The target is the small ubiquitin-related modifier from Digenea.

Target sequence: MADSANKEAPSEHINIKVQGQEGSIIHFKIRKNTPLRKLMLAYCERLGLKQPSVRFIFDGNSVHETDTPASLEMEENDTIEVFQTQTGGL

Starting binder sequence: GEVVDVLLDERRDKDGNIPITLTVTFPDGTTKTADFIYIDVPEDEVFPARLLKGRLSVFSKDDPDPARPRPIRVNPDDVERDGNRYRATATLQ

Structure prediction before any mutation:
Amino acid sequence: MADSANKEAPSEHINIKVQGQEGSIIHFKIRKNTPLRKLMLAYCERLGLKQPSVRFIFDGNSVHETDTPASLEMEENDTIEVFQTQTGGL
Amino acid sequence: GEVVDVLLDERRDKDGNIPITLTVTFPDGTTKTADFIYIDVPEDEVFPARLLKGRLSVFSKDDPDPARPRPIRVNPDDVERDGNRYRATATLQ
């Protein structure tokens, strides 16, 4: 190994799947250091959802607006699940 | 593989994102759509060629599992462009 030349990865968009309760998936191409707020807003706008009425879940934990794919250690094709925030029964 | 027609409709929104609707038409006339949203695309990037180089995925007509879309390969040299719409013939893998 002659040197430790660090090749720049000029654009490391990864694919993140966002799955709704009905089973639909929207694919987001997003850089690892981009706040997931942009993904959450775009998802809600696309589907006509009110953001306070839904939760975004990754690996069993809530996704916060300041999280990034990197901070959550997400990998290519990882899935964020979306659930409605409801209390009460039938 | 199976030869399909592909239509991409790409429009940058006000936040600088590019929502893409991919429509695939199979030989029997049925269609499938897939939704992608590209976050943080540089504003002066007119058409990122990598969008058409087969990084698109569609659900199989006979496979309802949305977690396993099938890749398609588009030859960028065969792409026809009309404003924000792109049409090509692609091969479903």

All structures here are computer models, and each effect on binding is predicted from them rather than measured.

What happens when the binder takes the substitution P19V in its second strand? Predicted binding is much stronger, and this candidate becomes the working design. Val19 only grazes the target's Arg46, as the proline did, so the new contacts lie elsewhere: the binder's Lys14 settles against the target's Glu45, and its Ile39 reaches the target's Leu39. Valine suits a strand better than proline and may help these parts seat, although the binder's Arg11 also ends up near the similarly charged Arg46.

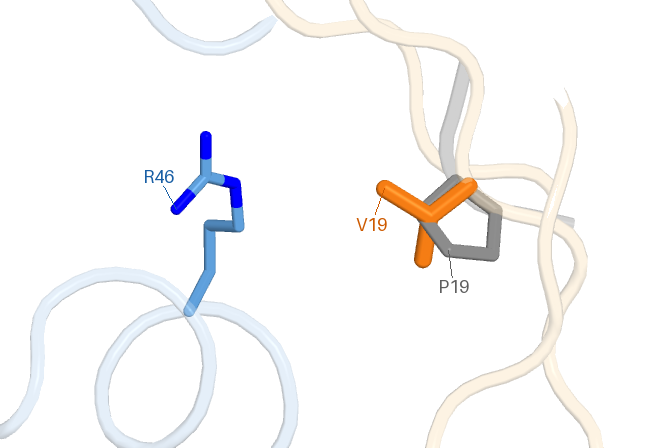
P19V is shown beside the target's Arg46, with the old side chain gray, the new one orange and the target in blue. Throughout, dashed lines are the polar contacts of just the one model drawn; the discussion ignores those that don't recur across predictions.

How do the loop substitutions D40G and S57K fare? Predicted binding is about the same, so neither is kept. The binder's Asp40 forms a salt bridge with the target's Lys38 and hydrogen bonds with its Thr34 and Arg31, whereas glycine merely brushes the target's His13 and Arg31. Position 57 has no lasting contact either way. The aspartate's polar bonds may be worth little, perhaps because water competes for them.

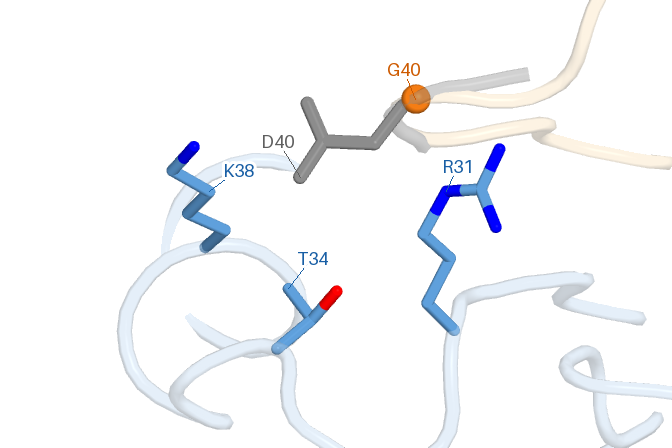
D40G is shown with the target's Arg31, Thr34 and Lys38.

What follows from R11S, L22R and I72G in the strands, together with P64D in a loop? This is a better predicted binder, and all four substitutions enter the working design. Ser11 removes a positive charge from beside the target's Arg46, against which the binder's Val19 now rests. The binder's Glu45 gains a salt bridge to the target's Lys29, while its Asp40 loses a backbone hydrogen bond to the target's Arg31. Positions 22 and 72 stay off the interface, and Asp64 just skims the target's His27. Relief of repulsion is a plausible explanation, but no substitution is tested alone.

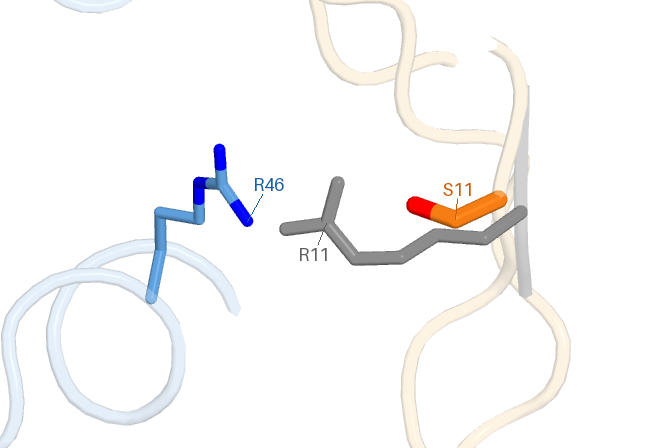
R11S is shown with the target's Arg46.

What about D35E and F36H in the third strand, with D64R and D65S in a loop? The set is expected to reduce affinity and is dropped. Glu35 retains the backbone hydrogen bond to the target's His27 and the salt bridge to its Arg46, but no longer lies against its Ile26. His36 still meets His27, and the loop positions make glancing contact at most. Arg46 also loses its packing with the binder's Val19 and its hydrogen bond with the binder's Thr21. The longer acid may disturb this cluster, though the other substitutions could share the blame.

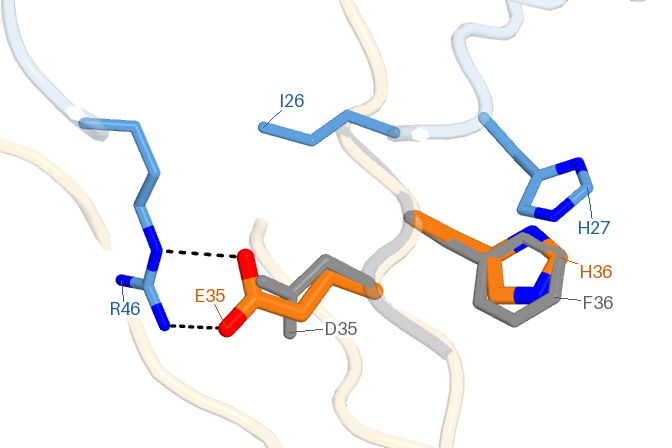
D35E and F36H are shown with the target's Ile26, His27 and Arg46.

What does F36E do on its own? Predicted binding is much weaker, so Phe36 stays. Both side chains lie against the target's His27, but glutamate offers a charged tip in place of a broad aromatic face, which probably covers the histidine ring better. Farther along, the binder's Pro42 leaves the target's His13 and the binder's Glu45 loses its salt bridge with the target's Lys29. A restored backbone hydrogen bond from the binder's Asp40 to the target's Arg31 does not compensate.

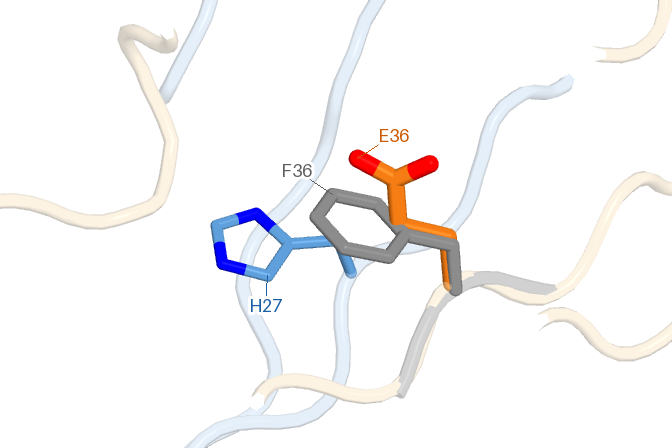
F36E is shown with the target's His27.

How does the binder respond to F47L in its first helix and P71E in a loop? The pair is expected to enhance affinity, and both are carried into the working design. Neither position makes a persistent contact with the target before or after, so the contacts do not explain the gain.

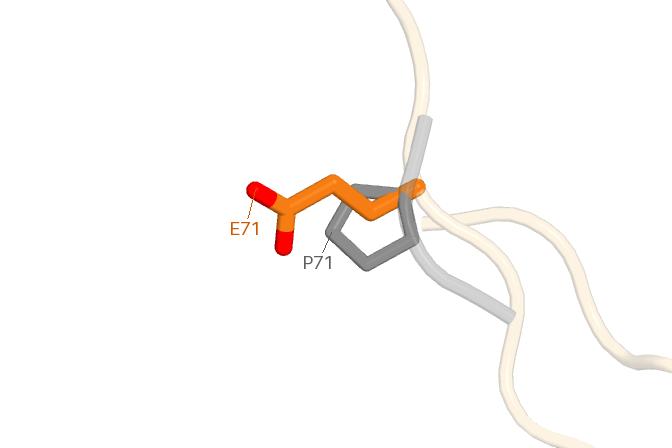
P71E is shown with the old binder laid onto the new pose and no target residue near enough to draw.

Suppose A34T and I39V in the third strand are combined with D40K and V41I in the following loop: what results? The candidate is a poorer predicted binder and is set aside. The shorter Val39 still touches the target's Phe28, Ile30 and Lys38 but no longer its Leu39, and Lys40 replaces the salt bridge to Lys38 with a meeting of positive charges. Thr34 and Ile41 keep their predecessors' contacts. The binder shifts, and its Ile37 loses the target's Ala42. Reduced hydrophobic contact and repulsion are both plausible costs, but they cannot be separated here.

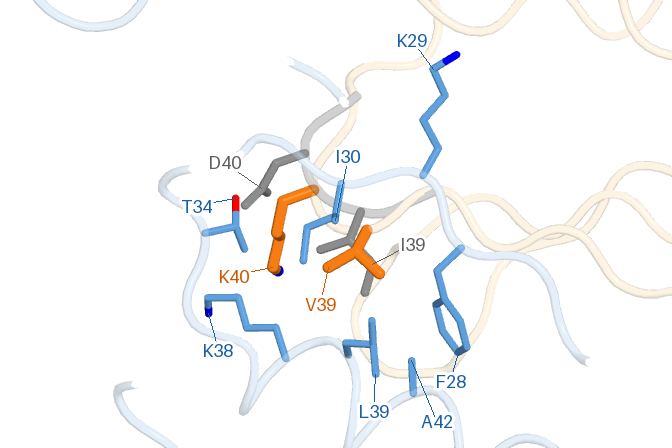
I39V and D40K are shown with target residues including Phe28, Ile30, Lys38 and Leu39.

What is the effect of A34T and F36K in the third strand, plus D15K and D40S in loops? Predicted binding is far weaker, and the working design stands. Lys15 removes a negative charge from near the target's Glu45, and Lys36 stays against the target's His27 while hydrogen bonding to its Asn15. However, Ser40 gives up the bonds to the target's Lys38 and Thr34, Thr34 of the binder has no stable contact, and the binder's Asp35 slips off the target's Ile26. Losing the phenyl ring is a reasonable suspect, given F36E, though this candidate does not isolate it.

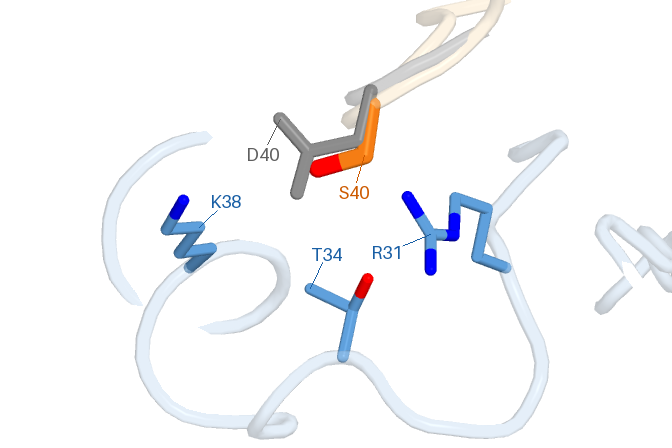
D40S is shown with the target's Arg31, Thr34 and Lys38.

And if D15K is paired with I39F? The result is a much poorer predicted binder, so neither is adopted. Lys15 has no regular partner on the target. Phe39 keeps the isoleucine's contacts and adds the target's Ala42 and a backbone hydrogen bond to its His13. Yet the binder moves, and its Ile37 comes away from the target's Ala42 and Arg46. The larger ring may gain its contacts at a neighbor's expense, although D15K could also contribute.

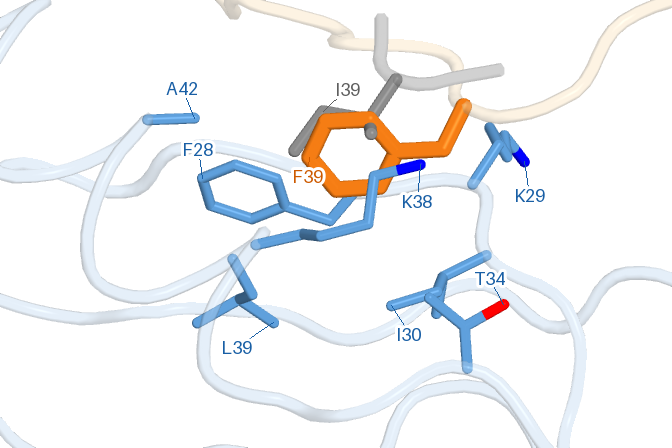
I39F is shown with target residues including Phe28, Ile30, Lys38, Leu39 and Ala42.

Where does a candidate land with D40G, D62N and D78N in loops and A90V in the sixth strand? Its predicted affinity is essentially unchanged, and it is not taken forward. Gly40 makes a backbone hydrogen bond to the target's Arg31 but lacks the aspartate's bonds to the target's Thr34 and Lys38, and the binder's Val41 and Pro42 leave the target's His13. The other substituted positions lie outside the interface. Once again, the Asp40 side chain appears dispensable.

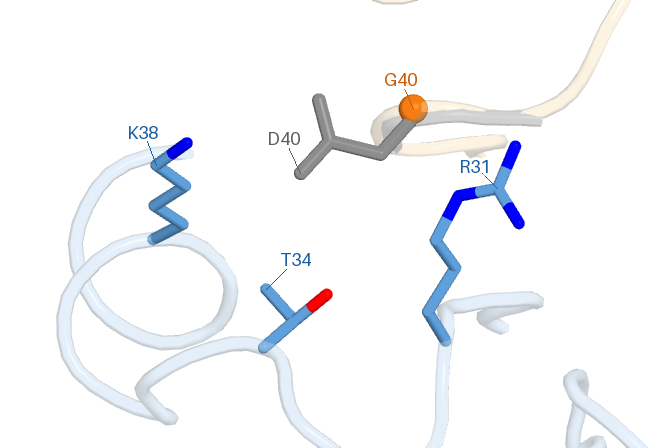
D40G is shown in this candidate with the target's Arg31, Thr34 and Lys38.

What comes of A34S in the third strand with D62S in a loop? Predicted binding holds about level, leaving the working design as it is. Serine at 34 brushes the target's His27 just as alanine does, and position 62 remains unengaged. The added hydroxyl groups apparently find nothing useful on the target.

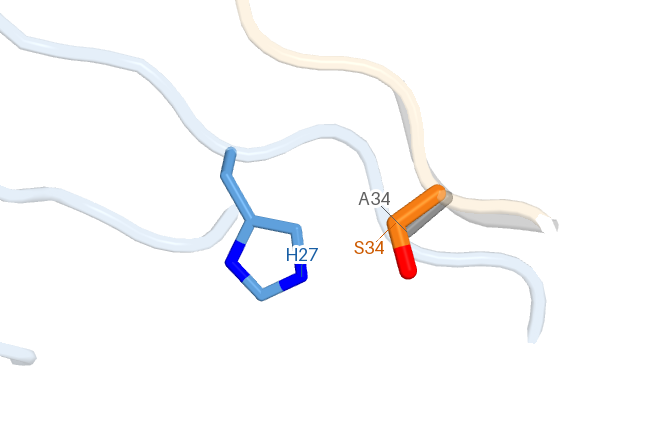
A34S is shown with the target's His27.

How does reversing that loop charge with D62K affect the binder? Expected affinity stays much the same, and Asp62 is retained. Neither side chain holds a contact with the target, which probably explains why the sign of the charge matters so little.

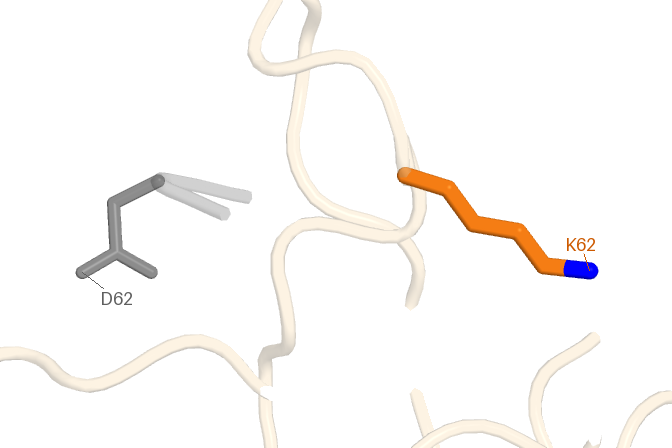
D62K is shown with the old binder overlaid on the new pose and no target residue close enough to draw.

What happens with I37L in the third strand and V41N in the loop beyond it? They are expected to reduce affinity sharply and are discarded. Leu37 preserves the backbone hydrogen bonds to the target's His27 and Lys29 and still meets its Phe28 and Ala42, but loses its Ile26 and Arg46. Val41 rests against the target's His13 and Lys29, whereas Asn41 scarcely reaches His13. The binder's Ile39 also loses the target's Leu39. Altered branching at 37 and a polar group at 41 may each loosen the packing, and either could dominate.

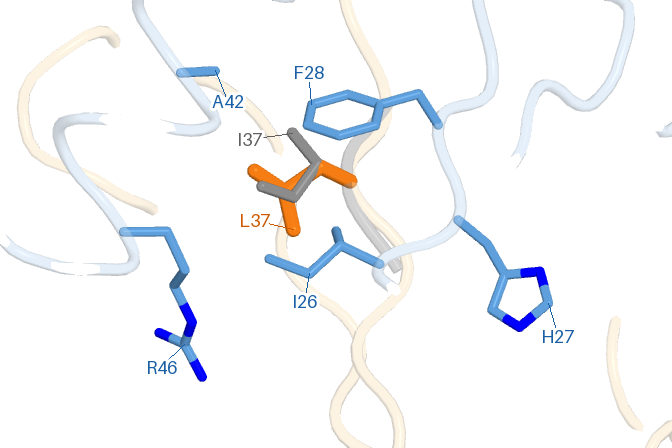
I37L is shown with the target's Ile26, His27, Phe28, Ala42 and Arg46.

How do D35N in the third strand and V74S in the fourth compare with the working design? Predicted binding is weaker, so both are left behind. Asn35 keeps the contact with the target's Ile26 and the backbone bond to its His27, but offers its Arg46 a hydrogen bond instead of a salt bridge. The binder's Pro42 and Glu45 also lose their holds on the target's His13 and Lys29, respectively. The charge at 35 probably helps, though Ser74, which is off the interface, could act through the binder's fold.

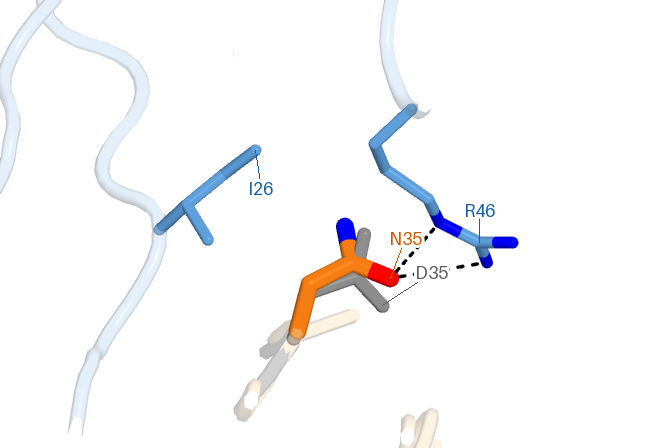
D35N is shown with the target's Ile26 and Arg46.

What does I39W do by itself? It gives a poorer predicted binder, and Ile39 remains. Tryptophan keeps the isoleucine's contacts and extends to the target's Thr34 and Ala42. The binder is displaced, however, and its Asp13 and Lys14 lose their packing and backbone hydrogen bond, respectively, with the target's Glu45. As with phenylalanine, extra bulk here seems to disturb the fit elsewhere.

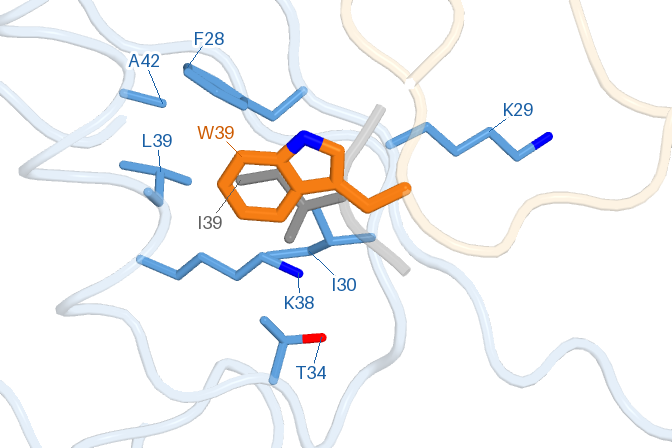
I39W is shown with target residues including Phe28, Ile30, Thr34, Lys38, Leu39 and Ala42.

What does D62N do by itself? Predicted binding is about equal, so the working design is unchanged. Asparagine, like aspartate, serine and lysine in this loop position, makes no sustained contact, suggesting that the target is indifferent among these side chains.

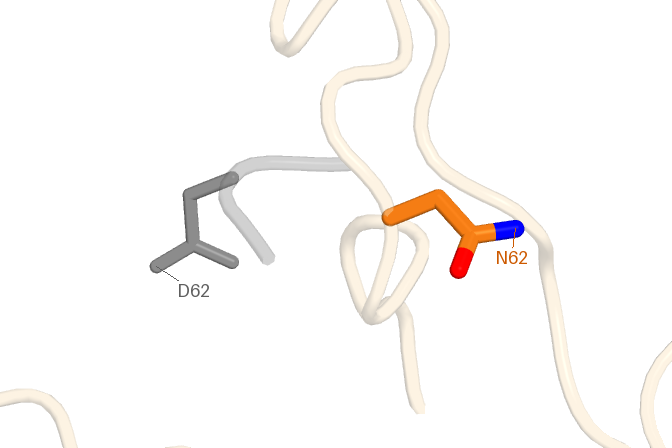
D62N is shown with the old binder superimposed on the new pose and no target residue within drawing range.

The best design overall is the candidate that adds F47L and P71E to the earlier P19V, R11S, L22R, P64D and I72G. Its predicted binding is much stronger than that of the start, and its interface is modelled with confidence.

Final binder sequence: GEVVDVLLDESRDKDGNIVITRTVTFPDGTTKTADFIYIDVPEDEVLPARLLKGRLSVFSKDDDDPARPREGRVNPDDVERDGNRYRATATLQ

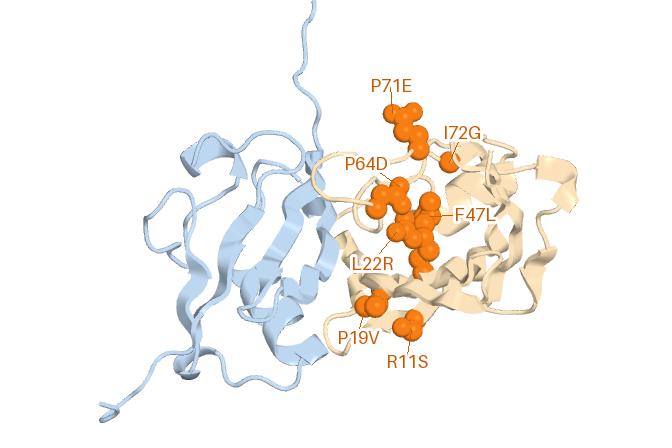
The whole final complex is shown with the target pale blue, the binder pale orange and the side chains that differ from the start as orange spheres.

The predictions favor a binder whose third strand pairs, through the backbone of positions 35, 37 and 39, with the target's His27 and Lys29. Isoleucines suit the hydrophobic surface between the target's strand and helix: Ile37 covers the target's Ile26, Phe28, Ala42 and Arg46, while Ile39 covers its Phe28, Ile30, Lys38 and Leu39. Around them, the models prefer phenylalanine at 36 against the target's His27, aspartate at 35 for its Arg46, and probably a nonpolar residue at 41 against its His13 and Lys29. Valine is strongly favored over proline at binder position 19, whereas position 40 tolerates glycine and position 62 accepts varied polar residues.

The single substitutions argue against glutamate at 36 and tryptophan at 39. With less certainty, the combined ones argue against other polar residues at 36, other size changes at 39, leucine at 37, lengthening or neutralizing Asp35, and placing positive charge beside the target's Arg46 or Lys38.